# Reading an antibody's interface with the ParE toxin

ParE is the toxin of the type II toxin-antitoxin system parDE, and the target here is an archaeal version, possibly just one domain of it. The binding site is mostly helical, mixes charged and hydrophobic side chains, and includes a stretch of strand near the N-terminus.

Target sequence: MSYALIFDQKALKFLESLPKELRERILEKAAAAKHNPIHFFERLEKRSDYKLRVGDYRVIADINHALKRIEVTLIDHRKKVYKKLPKEK

Starting antibody Fv: VH: EVQLVESGGGLVKPGGSLRLSCAASGFSFNVYAMHWVRQAPGKGLEWVSSINDEGDTTYYADSVKGRFTISRDNSGNSLFLQMNSLRVEDTAVYYCAREYLIPYTGGYYYYLDNWGQGTLVTVSS VL: QSVLTQTPSASGTPGQRVTISCSGSRSNIGSQPAYWFQQFPGAAPQLLIYRNNKRDSGVPARFSGSKSDTSASLAISGLRSEDEAHYYCAARDDSLNGVVFGGGTKVTVL

The two are predicted to dock like this:
Amino acid sequence: MSYALIFDQKALKFLESLPKELRERILEKAAAAKHNPIHFFERLEKRSDYKLRVGDYRVIADINHALKRIEVTLIDHRKKVYKKLPKEK
Amino acid sequence: EVQLVESGGGLVKPGGSLRLSCAASGFSFNVYAMHWVRQAPGKGLEWVSSINDEGDTTYYADSVKGRFTISRDNSGNSLFLQMNSLRVEDTAVYYCAREYLIPYTGGYYYYLDNWGQGTLVTVSS
Amino acid sequence: QSVLTQTPSASGTPGQRVTISCSGSRSNIGSQPAYWFQQFPGAAPQLLIYRNNKRDSGVPARFSGSKSDTSASLAISGLRSEDEAHYYCAARDDSLNGVVFGGGTKVTVL
């Protein structure tokens, strides 16, 4: 049973700022991960949230396995994304 | 580049059957819900049917329920519409269309962003 | 009959502003973003406006969309001869789990 994939407003705004082809590539990779999030998402070092790699971009998500929910909280270029992470995770 | 190519249209008598196909390329077909939309000659757009990305959830317009069946083959990147018990009012150009959907906290962004060029179905005695 | 209501035609001379209205209900435009298609004769519909007021890639700035309550509007400012086409509004309808369309508006450039 696949997980629900939900974007928060910050992640959605970033997606919509991207060129269409890149936006679609990120969405397609995230959508594919719904069926087996453990295979695609990696837990962040010293944190409780996860990352998905899409080329030079990273998709940061909270994953609730009991609710089968992936909530994307941040998307950015790999050189920028880790500086934007909230300290409490 | 996203491409959708419909085929299988033609001339058929009332009560007959046709099967439409839509070949998809240039995107990851298996993660998108897909739709059939039709347009009678000189008329507007009419939604016909949709199918989710996994193929296990389908919806139909009331005008076609029980007569039309939508299906997909994700390994072959293809969408289908089986049309049975065809009527003259089913005469239309049939388009396949890709659903763009982004669920977000509080709602959805939803639209049909890419369309094929259509295939004509003529139902005539 | 179409679920969303559009006037069947609108016209203007080059340079004028044309506005197309689209009336829906709480189960569609009242709860879901509206979007618009442009369709030239013999061609498939093409996405023009999404999320009520966002232009698709390559759509000129003279096209604008808006939404208020259960209605959506498309405006074409600085009308040009190449804008002569049919225009359709659309939205998801929560009760149908599908898409609903307006009946279309033929824009004629005089």
């Amino acid at each position: 049973m696949s997980y629900a994939l939900i974007f928060d407003q910050k992640a959605l705004k970033f997606l919509e700022s991207l060129p269409k082809e890149l936006r679609e590539r990120i969405l397609e990779k995230a959508a594919a991960a719904k069926h087996n999030p453990i295979h695609f998402f990696e837990r962040l070092e010293k944190r409780s949230d996860y990352k998905l790699r899409v080329g030079d971009y990273r998709v940061i998500a909270d994953i609730n396995h009991a609710l089968k929910r992936i909530e994307v909280t941040l998307i950015d270029h790999r050189k920028k994304v880790y500086k934007k992470l909230p300290k409490e995770k | 580049e996203v491409q959708l190519v419909e085929s299988g249209g033609g001339l058929v008598k009332p009560g007959g059957s046709l099967r439409l196909s839509c070949a998809a390329s240039g995107f990851s077909f298996n993660v998108y819900a897909m739709h059939w939309v039709r347009q009678a000659p000189g008329k507007g757009l009419e939604w016909v049917s949709s199918i989710n990305d996994e193929g296990d959830t389908t919806y139909y317009a009331d005008s076609v329920k029980g007569r039309f069946t939508i299906s997909r083959d994700n390994s072959g990147n293809s969408l289908f519409l089986q049309m049975n018990s065809l009527r003259v009012e089913d005469t239309a150009v049939y388009y396949c269309a890709r659903e763009y959907l982004i669920p977000y906290t509080g709602g959805y962004y939803y639209y049909l962003d890419n369309w094929g060029q259509g295939t004509l179905v003529t139902v005539s005695s | 009959q179409s679920v969303l209501t559009q006037t069947p035609s609108a016209s203007g001379t080059p340079g004028q502003r044309v506005t197309i209205s689209c009336s829906g209900s709480r189960s569609n435009i009242g709860s879901q973003p509206a979007y618009w298609f442009q369709q030239f004769p013999g061609a498939a519909p093409q996405l023009l406006i999404y999320r009520n007021n966002k232009r698709d890639s390559g759509v000129p700035a003279r096209f604008s969309g808006s939404k208020s309550d259960t209605s959506a509007s498309l405006a074409i400012s600085g009308l040009r001869s190449e804008d002569e086409a049919h225009y359709y509004c659309a939205a998801r309808d929560d009760s149908l789990n599908g898409v609903v369309f307006g009946g279309g508006t033929k824009v004629t450039v005089l």

Every effect below comes from comparing predicted interfaces, so both structures and outcomes are computed rather than measured. Antibody residues are marked VH or VL and numbered sequentially along each chain; residues without a chain label belong to ParE. Each variant is made from the reference, the best design so far.

## CDR-H3 and the loops around it

VH Asp113 sits at the base of CDR-H3, close to the similarly charged Glu24 of ParE. Does VH D113G help or harm binding?

Result: It harms predicted binding badly. The antibody can no longer be placed on the target with confidence. Removing a repulsion ought to help, so the aspartate may support the loop's shape, or glycine may make it too flexible.

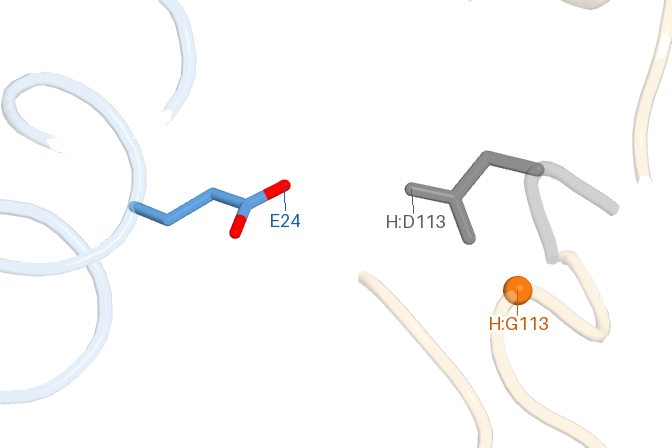
VH D113G near ParE Glu24, with the old side chain in gray, the new residue in orange and target residues in blue. Each close-up shows one of several predicted models, with close polar atoms joined by dashes; some don't hold up in repeat predictions, and the text doesn't count them.

VH Tyr108 in CDR-H3, along with VL Asp94 and VL Leu96 in CDR-L3, makes no consistent contact with ParE. What is the impact of VH Y108T + VL D94S + VL L96I?

Result: Most likely negligible, by the prediction. The replacements also stay off the target, which probably explains the tolerance, and the reference is unchanged.

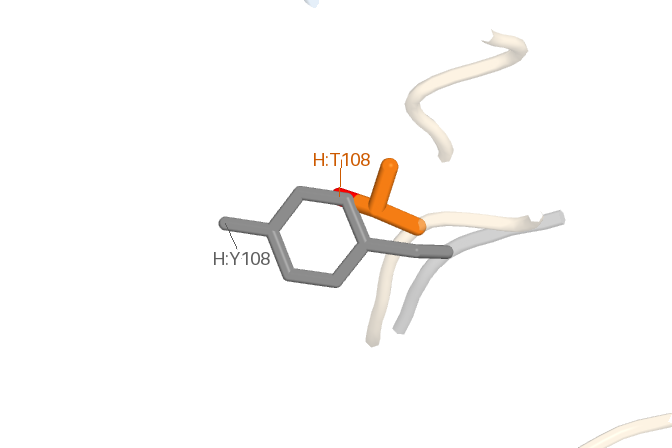
VH Y108T, with no target residue near enough to draw.

VH Tyr32 hydrogen-bonds to Glu28 and VH Glu54 to His35, each also packing against its partner, while VH Tyr109 rests on Leu12. Would VH Y32F + E54D + Y109P count as affinity maturation?

Result: No, predicted affinity erodes sharply. VH Phe32 keeps its packing but lacks the hydroxyl for the bond, the shorter VH Asp54 only grazes Ser2 and His35, and VH Pro109 leaves Leu12. Any of these losses could contribute.

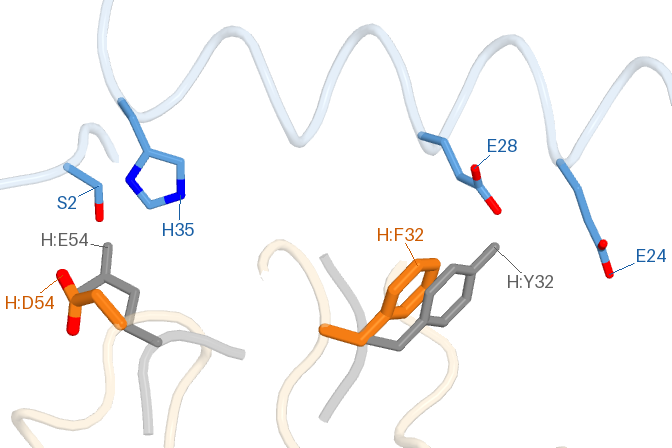
VH Y32F + E54D with ParE Ser2, Glu24, Glu28 and His35.

VH Asp53 forms a salt bridge with Lys34, VH Arg98 forms another with Glu24, and VH Thr105 pairs its backbone with that of Phe7. Does VH D53Q + R98Y + T105H disrupt association?

Result: Yes, modelled association is severely disrupted. No reliable binding arrangement emerges. The loss of complementary charges is a plausible cause, though the bulkier histidine may share the blame.

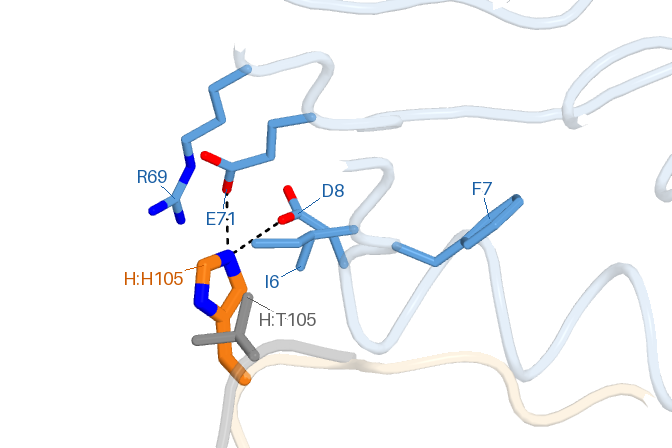
VH T105H with ParE Ile6, Phe7, Asp8, Arg69 and Glu71.

VH Tyr100 hydrogen-bonds to Arg23 and lies against Leu27, VH Phe27 brushes Glu28, and VH Asp53 pairs with Lys34. Is VH F27M + D53N + Y100D a help or a harm?

Result: A harm, with weaker binding predicted. VH Met27 still brushes Glu28, but VH Asn53 loses the salt bridge, and VH Asp100 puts a negative charge beside Glu24, where it is probably repelled. Further along the loop, the backbone bond from VH Pro103 to Phe7 also disappears.

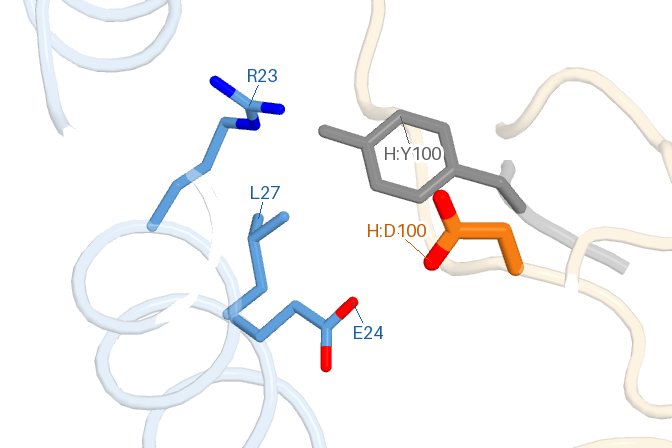
VH Y100D with ParE Arg23, Glu24 and Leu27.

## The light chain and the helical face

VL Pro33 lies in CDR-L1 and has no lasting contact with the target. How does VL P33A affect binding?

Result: The predicted effect is positive, and this variant becomes the reference. VL Ala33 does not engage ParE either, so direct contacts do not explain the gain. Releasing proline's backbone constraint may let neighbouring loops settle differently.

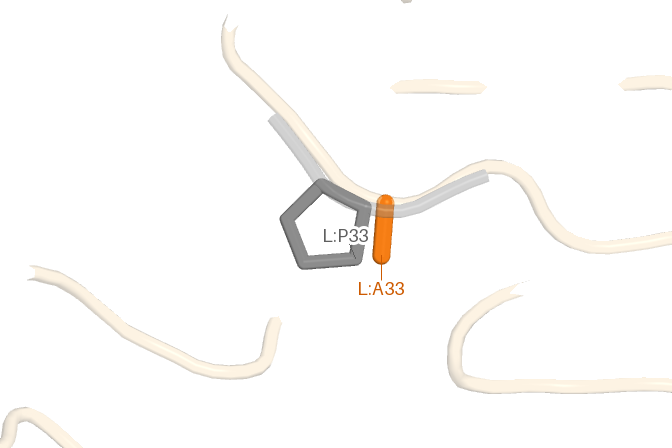
VL P33A, with no target residue within drawing range.

VH Arg98 and VL Arg51 form salt bridges with Glu24 and Glu16 respectively, and VH Pro103 bonds to Phe7 backbone to backbone. Does VH R98Y + VH P103V + VL R51Y mature affinity?

Result: No, computed affinity falls steeply. VH Val103 preserves the backbone bond, but both tyrosines merely skim their glutamates, and VH Tyr32 loses its bond to Glu28. New contacts with Lys20 and Arg23 do not compensate, suggesting that these acidic sites are better served by arginine.

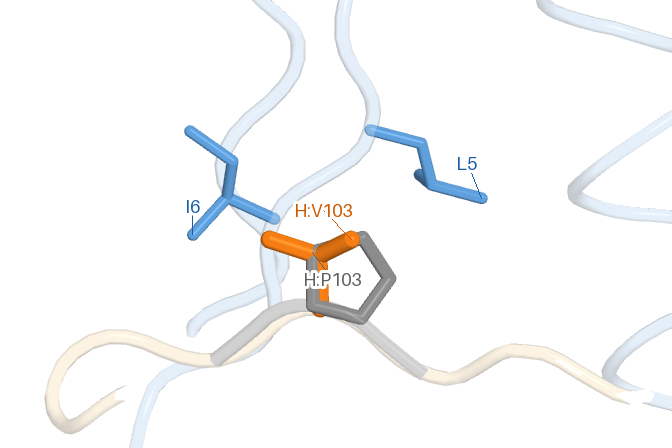
VH P103V beside ParE Leu5 and Ile6.

In this reference, VH Tyr100 leans on Leu27, VH Thr105 hydrogen-bonds to Phe7, Asp8 and Gln9, and VH Tyr109 touches Leu12 and bonds to Glu16. Does VH Y100K + T105I + Y109R disrupt the complex?

Result: Yes, the prediction is for a major disruption. The antibody's position becomes uncertain, so new contacts cannot be read. Exchanging aromatic rings for charges next to leucines may be costly, as may losing the threonine hydroxyl.

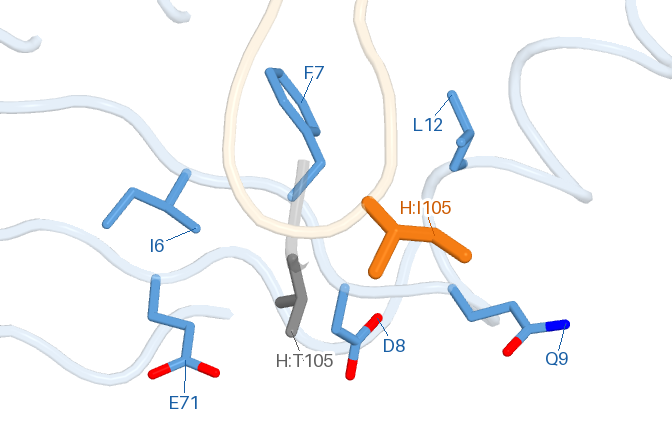
VH T105I with ParE Ile6, Phe7, Asp8, Gln9, Leu12 and Glu71.

VH Val31 nestles against Glu28, Ala31 and Ala32, while VH Asp53 meets Lys34 and VH Tyr100 meets Leu27. Does VH V31L + D53N + Y100Q help or harm?

Result: It harms expected binding greatly. The modelled complex is too uncertain to interpret. Leucine may be too large for valine's place against the helix, and asparagine cannot form a salt bridge, but the effects cannot be separated.

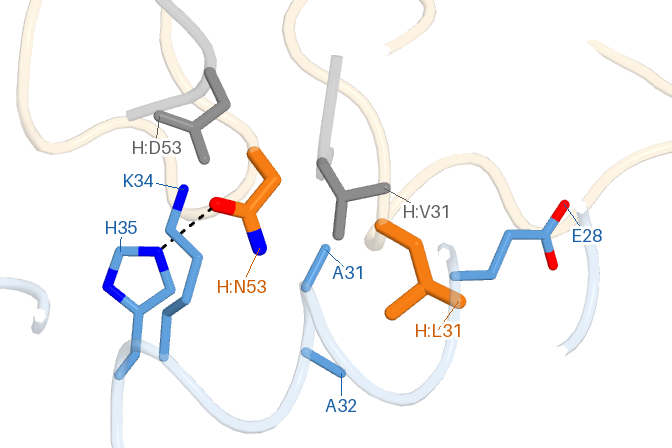
VH V31L + D53N with ParE Glu28, Ala31, Ala32, Lys34 and His35.

## CDR-H2 and the tip of CDR-H3

VH Tyr104 covers Phe7, Gln9 and Leu12, VH Tyr109 lies on Leu12 and Glu16, and VH Asp53 holds Lys34. What impact does VH D53V + Y104I + Y109M have?

Result: Strongly negative, the prediction says. No convincing docked arrangement remains. All the replacements are hydrophobic, which suggests that greasiness alone cannot stand in for this combination of rings and charge.

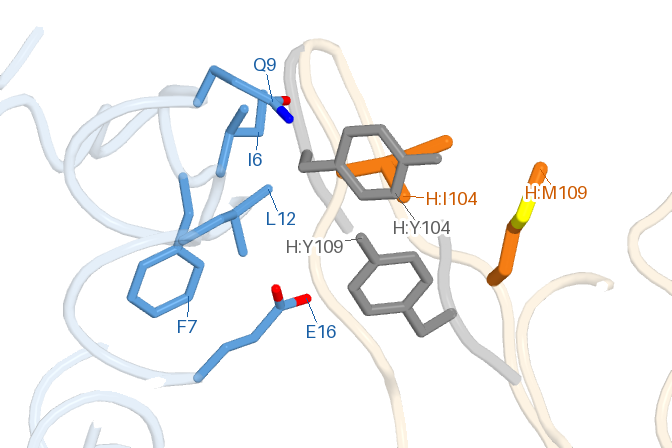
VH Y104I + Y109M with ParE Ile6, Phe7, Gln9, Leu12 and Glu16.

VH Leu101 sits between contacting residues of CDR-H3 without steadily touching ParE itself. Is VH L101K an affinity-maturing substitution?

Result: No, predicted affinity stays about flat, and the reference stands. Lysine finds no partner either, and the loop loses contacts with Gln9 at little apparent cost.

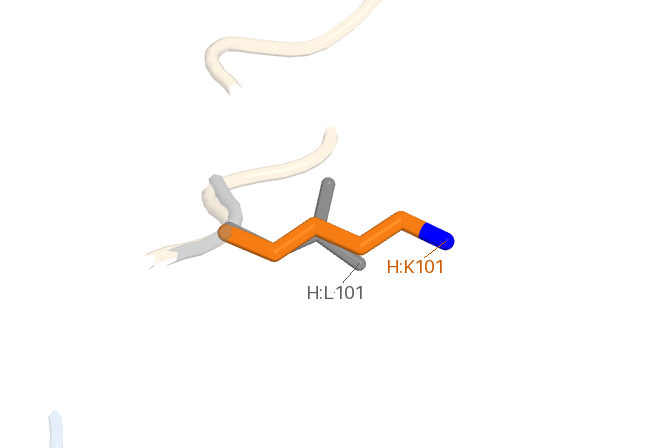
VH L101K, with no target residue close enough to show.

VH Pro103 and VH Thr105 both bond to the backbone of Phe7, the threonine also reaches Asp8 and Gln9, and VH Tyr109 contacts Leu12 and Glu16. Does VH P103Y + T105S + Y109F disrupt association?

Result: No, computed association is essentially unaffected, and the variant is not kept. The bonds to Asp8, Gln9 and Glu16 go, while the backbone pairing survives and VH Phe109 still covers Leu12. Those surviving interactions may be the more important ones.

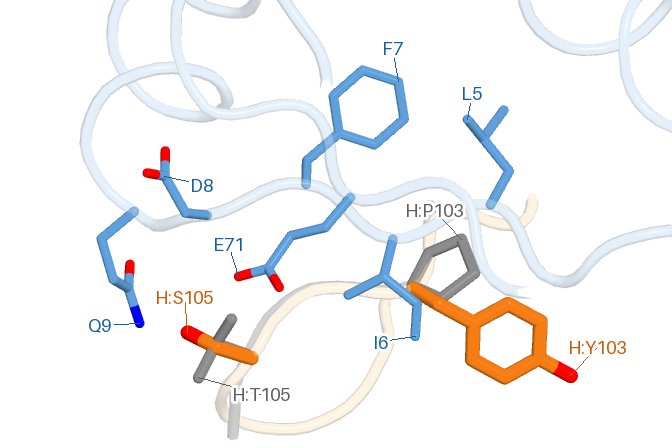
VH P103Y + T105S with ParE Leu5 through Gln9 and Glu71.

VH Thr57 in CDR-H2 has no regular partner on the target. Does VH T57K help or harm binding?

Result: Neither, really, as modelled. The lysine also stays clear of ParE, so its charge probably has little to act on. The reference remains.

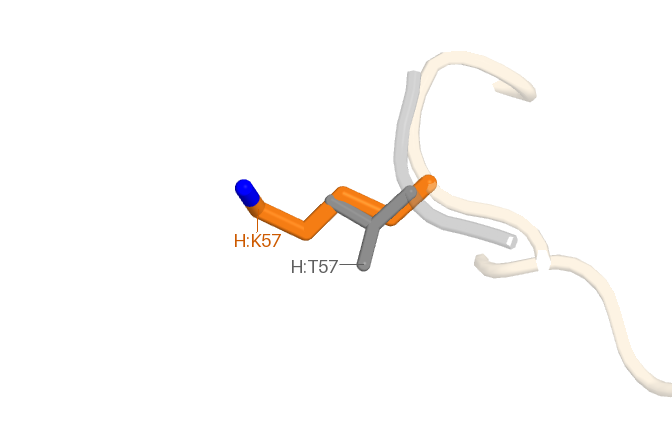
VH T57K, with no target residue in drawing distance.

VH Thr57 is off the interface, VH Tyr100 rests on Leu27, and VH Pro103 pairs with Phe7. How would you describe the impact of VH T57K + Y100Q + P103Q?

Result: Most likely positive: predicted binding improves, and this is the new reference. VH Gln103 keeps the backbone bond, VH Gln100 only grazes Leu27, and VH Lys57 remains unengaged. The salt bridge from VH Asp53 to Lys34 and the packing of VH Ile102 against Leu12 are lost, so the contacts offer no clear explanation. VH T57K was neutral alone, which points to the glutamines or to the combination.

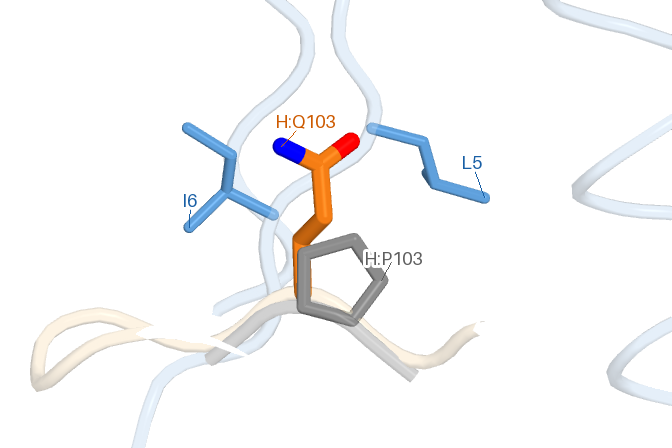
VH P103Q beside ParE Leu5 and Ile6.

## CDR-H1 and the rim of the site

VH Tyr32 hydrogen-bonds to Glu28, VH Thr105 contacts Phe7 and Asp8, and VL Lys54 just reaches Glu16. Would VH Y32F + VH T105S + VL K54T mature affinity?

Result: No, expected affinity drops a long way. VH Phe32 loses the hydrogen bond, VH Ser105 keeps only its backbone pairing, and VL Thr54 falls out of contact. Since VH T105S was tolerated in an earlier combination, the missing tyrosine hydroxyl is a likelier cause.

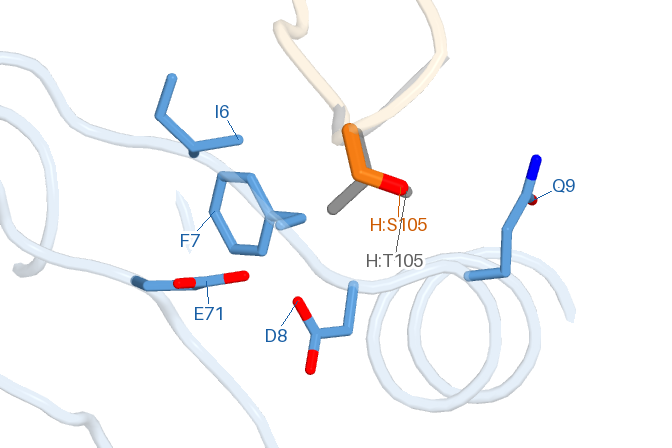
VH T105S with ParE Ile6, Phe7, Asp8, Gln9 and Glu71.

VH Leu101 and VH Tyr108 in CDR-H3 and VL Ala34 in CDR-L1 all lack stable target contacts. Does VH L101K + VH Y108T + VL A34P disrupt association?

Result: No, association is predicted to improve, and the variant becomes the reference. None of the new residues engages ParE, and VH Ile102 loses its contact with Phe7. An indirect effect on loop shape is possible, but no single substitution can be credited.

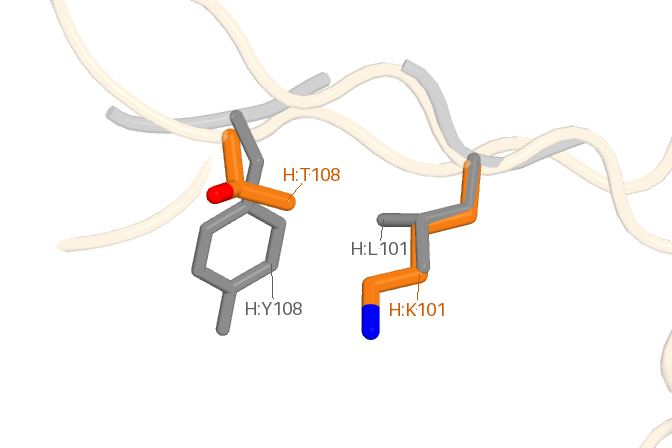
VH L101K + Y108T, with no target residue near enough to appear.

VH Tyr32 bonds to Glu28, VH Asp53 now only brushes Lys34 and His35, and VH Tyr104 lies across Phe7, Gln9 and Leu12. Does VH Y32F + D53S + Y104F help or harm?

Result: It harms predicted binding severely. VH Phe104 keeps the same packing partners and VH Ser53 gives up only marginal contacts, whereas VH Phe32 again loses the bond to Glu28. Every variant carrying VH Y32F fares far worse, which implicates that hydroxyl, although the substitution is never tested alone.

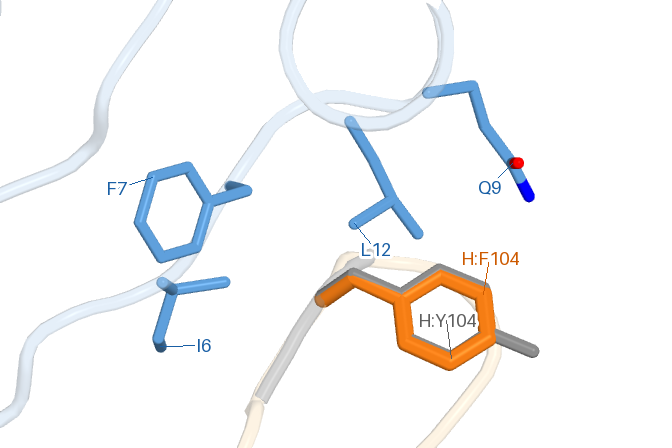
VH Y104F with ParE Ile6, Phe7, Gln9 and Leu12.

VL Lys54 in CDR-L2 makes only glancing contact with Glu16. What is the impact of VL K54R?

Result: Negligible in the prediction, so the reference holds. Arginine packs against Glu16, forms a salt bridge with it and hydrogen-bonds to its backbone. These contacts may add little because VL Arg51 already pairs with that charge.

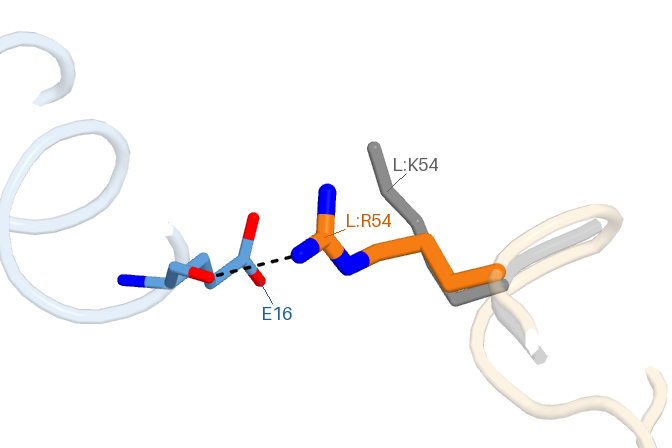
VL K54R beside ParE Glu16.

## The whole interface

The best design carries VH T57K + Y100Q + L101K + P103Q + Y108T and VL P33A + A34P. It is predicted to bind far better than the starting antibody, with a confidently modelled interface.

Final sequence: VH: EVQLVESGGGLVKPGGSLRLSCAASGFSFNVYAMHWVRQAPGKGLEWVSSINDEGDKTYYADSVKGRFTISRDNSGNSLFLQMNSLRVEDTAVYYCAREQKIQYTGGTYYYLDNWGQGTLVTVSS VL: QSVLTQTPSASGTPGQRVTISCSGSRSNIGSQAPYWFQQFPGAAPQLLIYRNNKRDSGVPARFSGSKSDTSASLAISGLRSEDEAHYYCAARDDSLNGVVFGGGTKVTVL

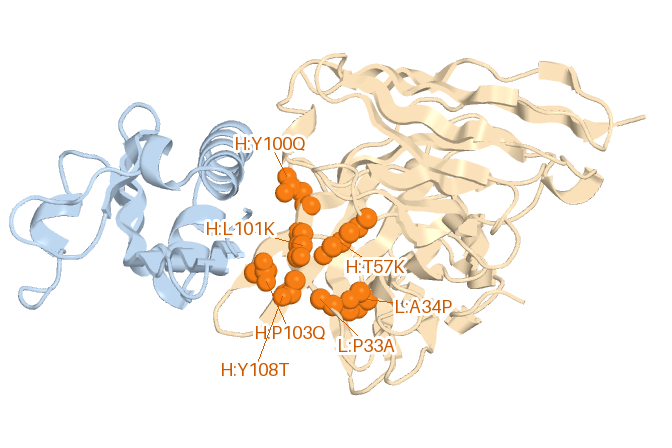
The final complex, with ParE in pale blue, the antibody in pale orange and side chains that differ from the start as orange spheres.

What does ParE want from a binder? On its helical face, the predictions favor polar partners for the glutamates: tyrosine at VH 32, joined by VH Ser28, for Glu28, and arginines at VH 98 and VL 51 for Glu24 and Glu16. Compact VH Val31 fits against Ala31 and Ala32, and VH Ile102 covers Leu27. Around them, VH Glu54 bonds to His35 and VL Asp56 pairs with Lys20.

Along the strand, they favor backbone pairing from VH 103 and VH 105 to Phe7, which survives several side-chain changes, and an aromatic ring at VH 104 over Phe7, Gln9 and Leu12. The predicted gains come with glutamines at VH 100 and VH 103 and with changes to loop positions outside direct contact, including VL 33 in CDR-L1.

The predictions argue against glycine at VH 113. With less certainty, because the evidence comes from combined substitutions, they also argue against removing the VH Tyr32 hydroxyl, replacing the salt-bridging arginines, putting a charge at VH 100, or giving up the rings at VH 104 and VH 109.